The target was a single-stranded DNA-binding protein from Bacteroidales: MEQLNRIELRGNVGSVRLQAVGDKQVAKLTVATNYIYKGKDGEAVIETTWHNVTAWEGKNIANLSKVEKGDKVHILGRLRNQKFIGNDGVERTAYDVLASKLEILDEDEYLQYES

The starting binder was a nanobody: QVQLQESGGGLVQPGSSLRLSCAASGFDFDDYYLHWVRQAPGKGPEWVSIIIVLFRIINYATSVKGRFSISRDNPSKTLYLQMNSLRPEDSAVYYCARTPMGPTERINTPEGIDYRGQGTQVTVSS

Predicted starting complex, target first:
């Protein structure tokens, strides 16, 4: 059986940093996904997860110059981790998704979650 | 310098309405979750409402749903809470508060507030 590393996200863009590397563009995004469920007290719980996403221009990737804060996006990719040294000199690991598909979706109206 | 300044509280009778305002300055309004939180004497803080423009989400505590309405005006950096059909149990100090965006966390909660204003007193009494 072939190995599998597949992440699928649908969420909102928080930040976008667009860079040119050689002849290609790469975007570093943050994307938020919300998981909403009814807690034990009957109140809604909104859990937000911020994901780091790296997207190189290419097939199945939307025009990166058109990706903006607040956009709703659909992303397919793979999970990876990367080491970095923080400003305090401490080594840390960050996880990101390397996108193989990135699609900008149509905006919806405000959603109100009932508790 | 970060500032959140609440106004609009007062002493009113049950069934009355009040509109609270929160003037924000010193930070990017879109980089934080913005909340209304209230605290009655002798009780812990109670989360009231959140509006998140980035996600197009509005949410209320069950105790105020249908009576309170949150809104914001981004050009003036102002957060509002319209409070209708006020009850004695709504009496509290109301705070405008922000929480930083993190990797994973519950966002409709009073936990994780890194800045709140001085508050505005709402007293509902006959």
């Amino acid at each position: 059986m072939e190995q599998l590393n597949r992440i699928e996200l649908r969420g909102n863009v928080g930040s976008v940093r667009l860079q040119a590397v050689g002849d290609k563009q790469v975007a570093k995004l943050t994307v938020a996904t919300n998981y909403i469920y009814k807690g034990k007290d009957g109140e809604a719980v909104i859990e937000t997860t911020w994901h780091n996403v790296t997207a190189w221009e290419g097939k199945n990737i939307a025009n990166l110059s058109k990706v903006e804060k607040g956009d709703k996006v659909h992303i397919l990719g793979r999970l990876r981790n990367q080491k970095f040294i923080g400003n305090d000199g401490v080594e840390r690991t960050a996880y990101d998704v390397l996108a193989s598909k990135l699609e900008i979706l149509d905006e919806d109206e405000y959603l109100q979650y009932e508790s | 310098q970060v500032q959140l300044q609440e106004s609009g509280g007062g002493l009113v009778q049950p069934g009355s309405s009040l509109r609270l305002s929160c003037a924000a300055s010193g930070f990017d309004f879109d980089d934080y979750y913005l909340h209304w939180v209230r605290q009655a004497p002798g009780k812990g803080p109670e989360w009231v409402s959140i509006i998140i423009v980035l996600f197009r989400i509005i949410n209320y505590a069950t105790s105020v749903k249908g009576r309170f309405s949150i809104s914001r005006d981004n050009p003036s950096k102002t957060l509002y809470l319209q409070m209708n059909s006020l009850r004695p149990e709504d009496s509290a100090v109301y705070y405008c508060a922000r929480t930083p965006m993190g990797p994973t966390e519950r966002i409709n909660t009073p936990e994780g507030i890194d800045y709140r204003g001085q508050g505005t007193q709402v007293t509902v009494s006959s």

The site comprised target strands carrying N12, A32, N34, I46, T48 and W50, a loop bearing K69, and the C-terminal stretch around Y110. Numbering is sequential along each chain and follows no antibody scheme. All structures and binding effects were computed, and none was measured. Each trial mutated the parent sequence, meaning the best binder so far.

## Trial 1: CDR2 and CDR3

N59→L + R106→G + I107→L replaced three residues that hydrogen-bonded to the target backbone, at Y113, A44 and I46 respectively. Predicted affinity decreased. L59 packed against target A44, I46 and Y113, but all three bonds disappeared, which may have outweighed the added packing.

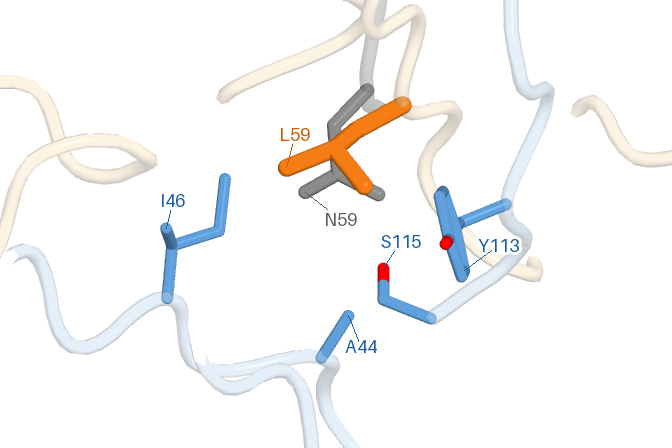
N59→L, with the old side chain gray, the new one orange, and target A44, I46, Y113 and S115 blue. Dashes in these pictures mark polar contacts in a single prediction; the text counts only contacts that most of the models share.

## Trial 2: CDR1 and CDR2

Y33→W + F55→M altered two aromatics. Y33 had hydrogen-bonded to target W50, while F55 lay against target N12, A32, N34, T48 and W50. The variant was far less likely to bind, by the model. It could not be placed reliably on the target, so contacts offered no explanation.

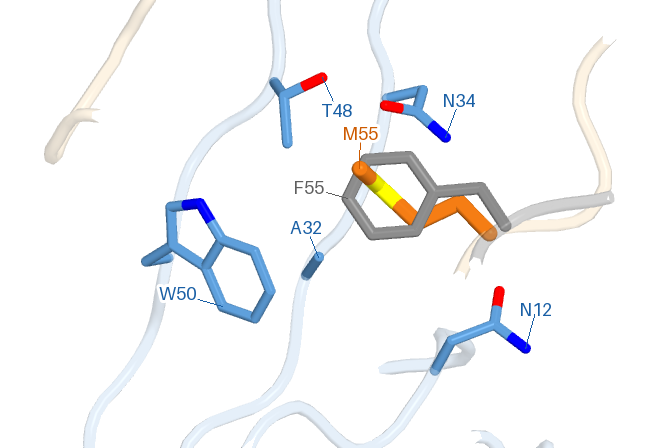
F55→M beside target N12, A32, N34, T48 and W50.

## Trial 3: CDR2 and CDR3

F55→T + N108→I removed the same phenyl ring, along with an amide bonded to the backbone of target A44 and I46. The pair was predicted to weaken binding greatly. No dependable complex emerged. Threonine covers less surface than phenylalanine and an isoleucine side chain cannot hydrogen-bond, so either could have contributed.

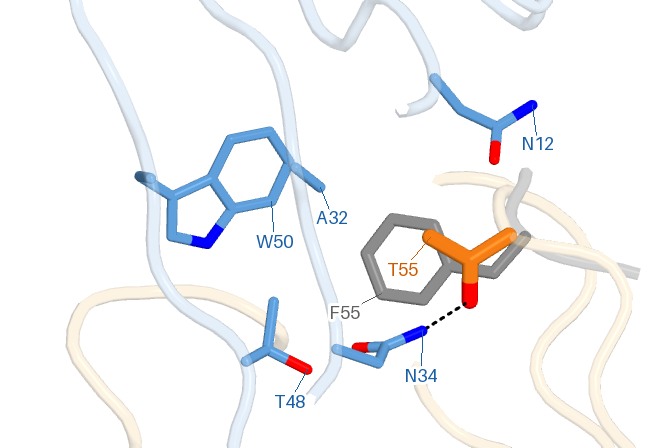
F55→T beside target N12, A32, N34, T48 and W50.

## Trial 4: CDR2

F55→W alone enlarged the ring resting on the target strands around A32 and N34. Predicted affinity fell. W55 kept most of that packing but lost target N34, suggesting that the bulkier indole fitted this surface less well.

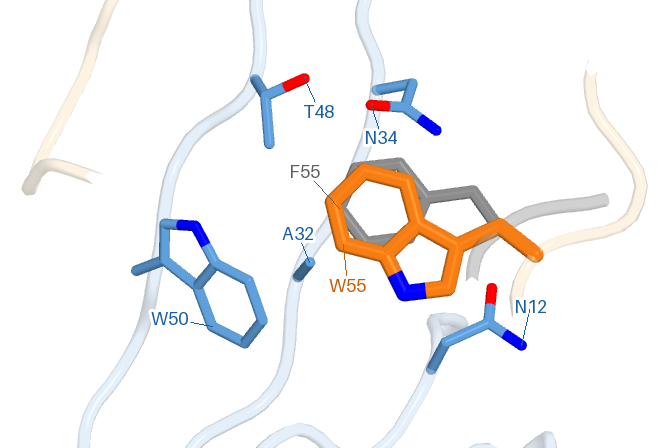
F55→W with target N12, A32, N34, T48 and W50.

## Trial 5: CDR2 and CDR3

In I58→F + I107→V, the first isoleucine had touched target Y110 and Q112 and paired with the L111 backbone, while the second had paired with target I46. Binding was predicted to weaken. V107 preserved its contacts, whereas F58 lost the backbone bond, perhaps because its ring disturbed strand pairing.

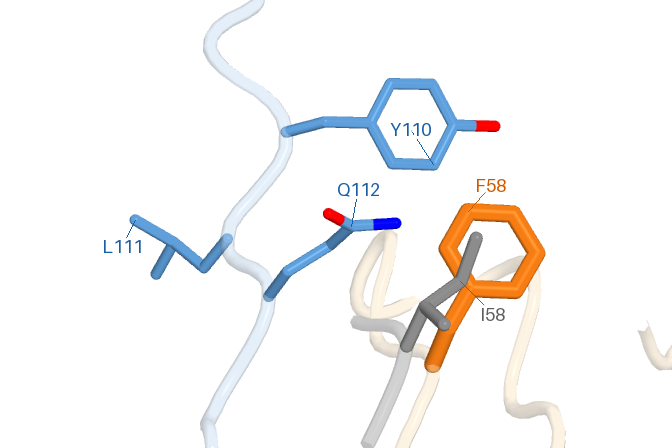
I58→F with target Y110, L111 and Q112.

## Trial 6: CDR2 and CDR3

F55→W + E105→T changed the ring over target A32 and a glutamate whose backbone paired with target T48. By the model, this variant was less likely to bind. T105 paired with target I46 instead, and binder K65 lost its salt bridge to target E114. W55 retained target N34 here, so losing that contact was probably not tryptophan's whole drawback.

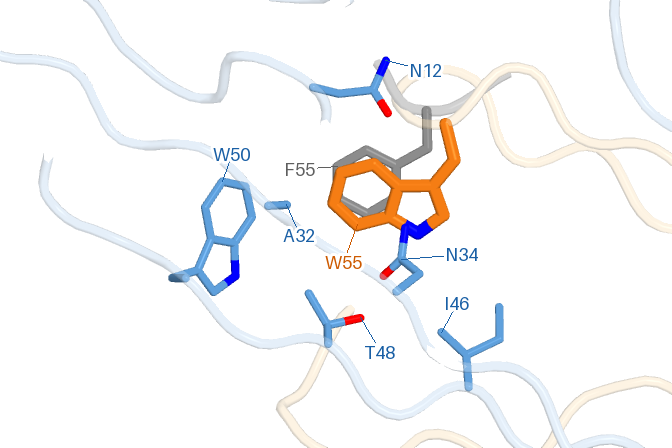
F55→W among target N12, A32, N34, I46, T48 and W50.

## Trial 7: CDR2

L54→I + F55→W combined the ring enlargement with replacement of a leucine touching target W50 and K69. Predicted affinity decreased sharply. I54 contacted target K69 and G70 but not W50, and W55 lost target N34. Since tryptophan alone had cost less, a β-branched neighbour may have made it harder to accommodate.

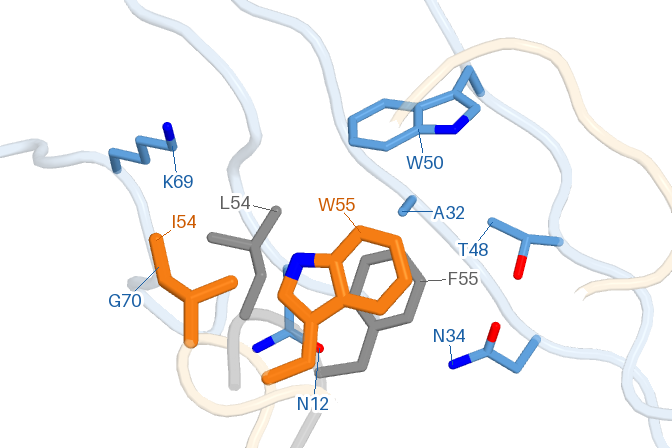
L54→I + F55→W near target N34, W50, K69 and G70.

## Trial 8: CDR3

G102→Y + T104→G replaced a glycine that grazed target W50 and a threonine hydrogen-bonded to target T49. Predicted affinity was essentially unchanged, and the parent sequence was retained. Y102 found no lasting partner, while G104 paired with the backbone of target I46, possibly offsetting the lost contacts.

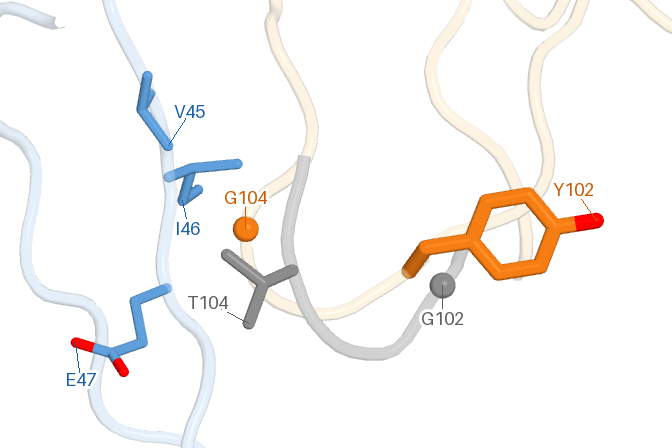
G102→Y + T104→G near target V45, I46 and E47, with the old binder overlaid on the new pose.

## Trial 9: CDR1 and CDR3

D31→M + T104→R replaced an aspartate salt-bridged to target K69 and the threonine bonded to target T49. The mutations were predicted to strengthen binding, and both entered the parent sequence. M31 lay against target W50, while R104 hydrogen-bonded to target Y37 and touched E47. Arginine's reach and charge plausibly suited this acidic region, although neither mutation was tested alone.

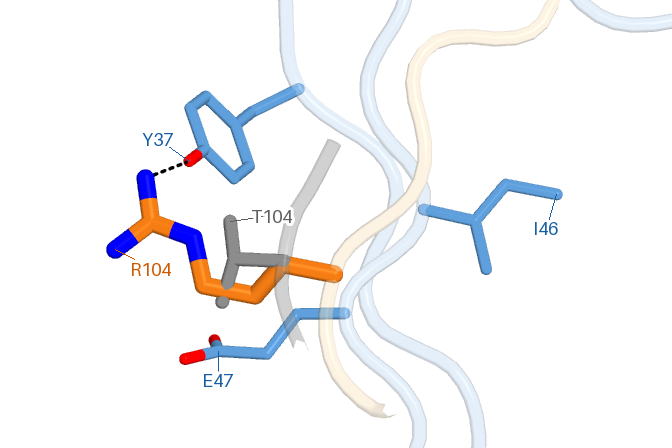
T104→R near target Y37, I46 and E47, with the old binder overlaid on the new pose.

## Trial 10: CDR1

F29→L changed a residue with no persistent target contact. Predicted affinity increased, and the mutation was carried forward. L29 also stayed off the target, but binder R56 gained a salt bridge to target D108 and binder R72 left target Y110. The effect was presumably indirect, perhaps through loop shape.

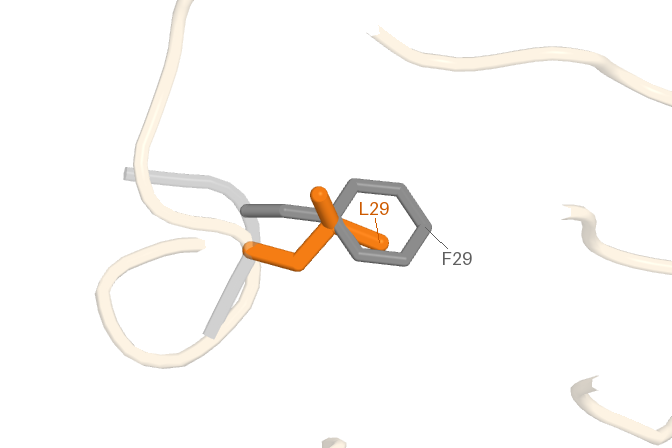
F29→L, with no target residue close enough to draw.

## Trial 11: CDR2 and CDR3

I57→V + E105→S shortened two side chains. I57 had brushed target I46, Y110 and L111, and E105 now paired with the backbone of target I46. The variant was less likely to bind, by the model. S105 kept that pairing and V57 lost only its marginal contact with I46, leaving the result largely unexplained.

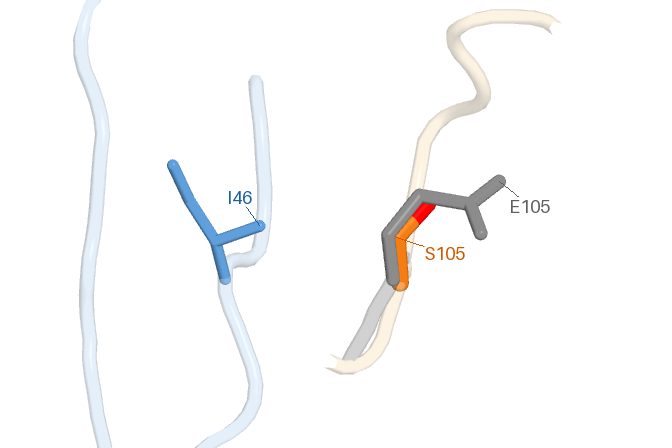
E105→S beside target I46.

## Trial 12: CDR3

R106→K exchanged an arginine that formed salt bridges with target D41 and E43. Predicted affinity stayed about level, and the mutation was not adopted. K106 still touched target E43 but formed neither bridge, implying that those bridges contributed little.

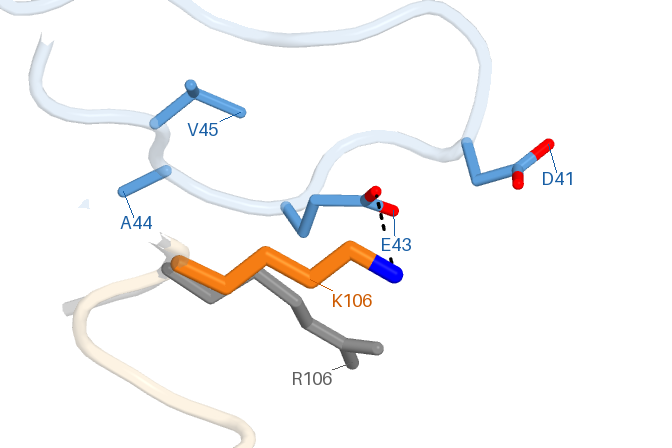
R106→K with target D41, E43, A44 and V45.

## Trial 13: CDR2

L54→E + F55→W changed the ring on the target strands and the adjacent leucine, which touched target W50 and bonded through its backbone to target N12. Binding was predicted to weaken severely. No reliable arrangement was found. Placing a charge against a largely nonpolar surface may have compounded the cost of tryptophan.

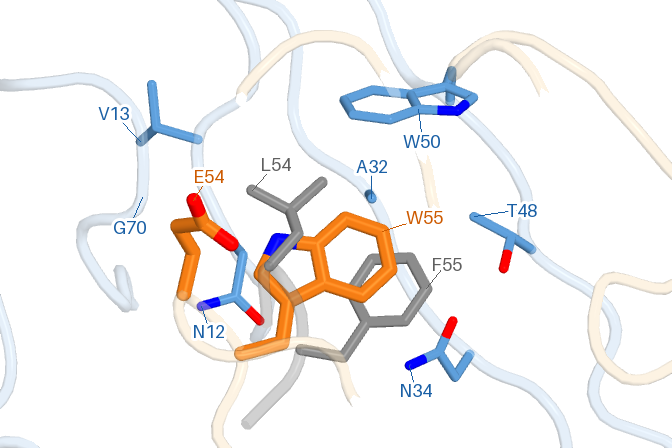
L54→E + F55→W near target N12, V13, A32, W50 and G70.

## Trial 14: CDR2

I52→V + V53→F altered two residues that only skimmed target Y110. Predicted affinity decreased. F53 reached target G70, but binder F55 lost target T48 and binder R56 lost target D108. Despite some gains elsewhere, the added bulk may have displaced the loop.

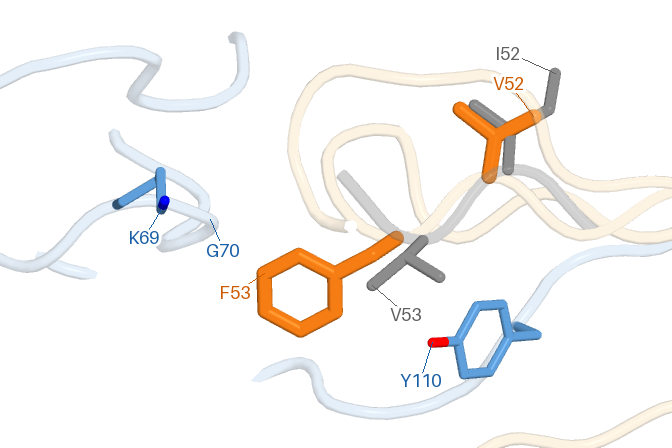
I52→V + V53→F with target K69, G70 and Y110.

## Trial 15: CDR1 and CDR2

M31→D + L54→I + N59→M replaced a methionine that no longer held a target contact, the leucine on target W50, and an asparagine against target Y113. The variant was more likely to bind, by the model, and became the parent sequence. D31 recovered its salt bridge to target K69, which I54 also touched, and binder F55 regained target W50. M59 spanned target A44, Y113, E114 and S115, suggesting that a long, flexible side chain suited this space, though the three contributions could not be separated.

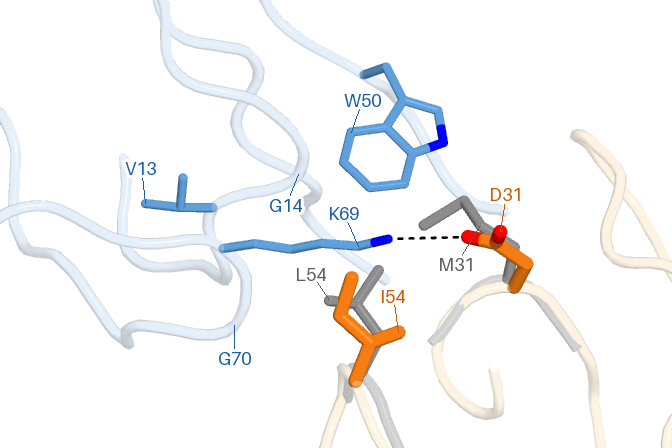
M31→D + L54→I near target V13, G14, W50, K69 and G70.

## The resulting design

Trial 15 gave the best design, with far higher predicted affinity than the start: QVQLQESGGGLVQPGSSLRLSCAASGFDLDDYYLHWVRQAPGKGPEWVSIIIVIFRIIMYATSVKGRFSISRDNPSKTLYLQMNSLRPEDSAVYYCARTPMGPRERINTPEGIDYRGQGTQVTVSS

Its net mutations were F29→L + L54→I + N59→M + T104→R, and its interface was modelled with confidence.

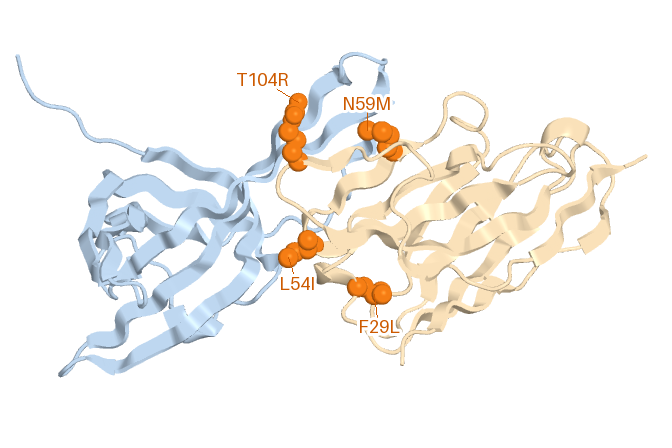
The final complex, with the target pale blue, the binder pale orange, and side chains differing from the start as orange spheres.

## What the predictions favoured

CDR2 and CDR3 carried most of the interface. The predictions favoured phenylalanine at binder position 55, lying across the target strands, with R56 and I58 paired to the target backbone at L111 and Y113. CDR3 made further backbone bonds along target A44 to T48.

Around this core, the favoured binder had leucine at 29, aspartates facing target K69, methionine at 59 and arginine at 104, although only the leucine's benefit was isolated. Binder position 54 accepted leucine or isoleucine beside F55, and 106 accepted arginine or lysine.

The predictions argued most consistently against replacing binder F55. On the weaker evidence of combined mutations, they also disfavoured a negative charge at 54, aromatic bulk at 53 or 58, and changes that sacrificed hydrogen bonds to the target backbone.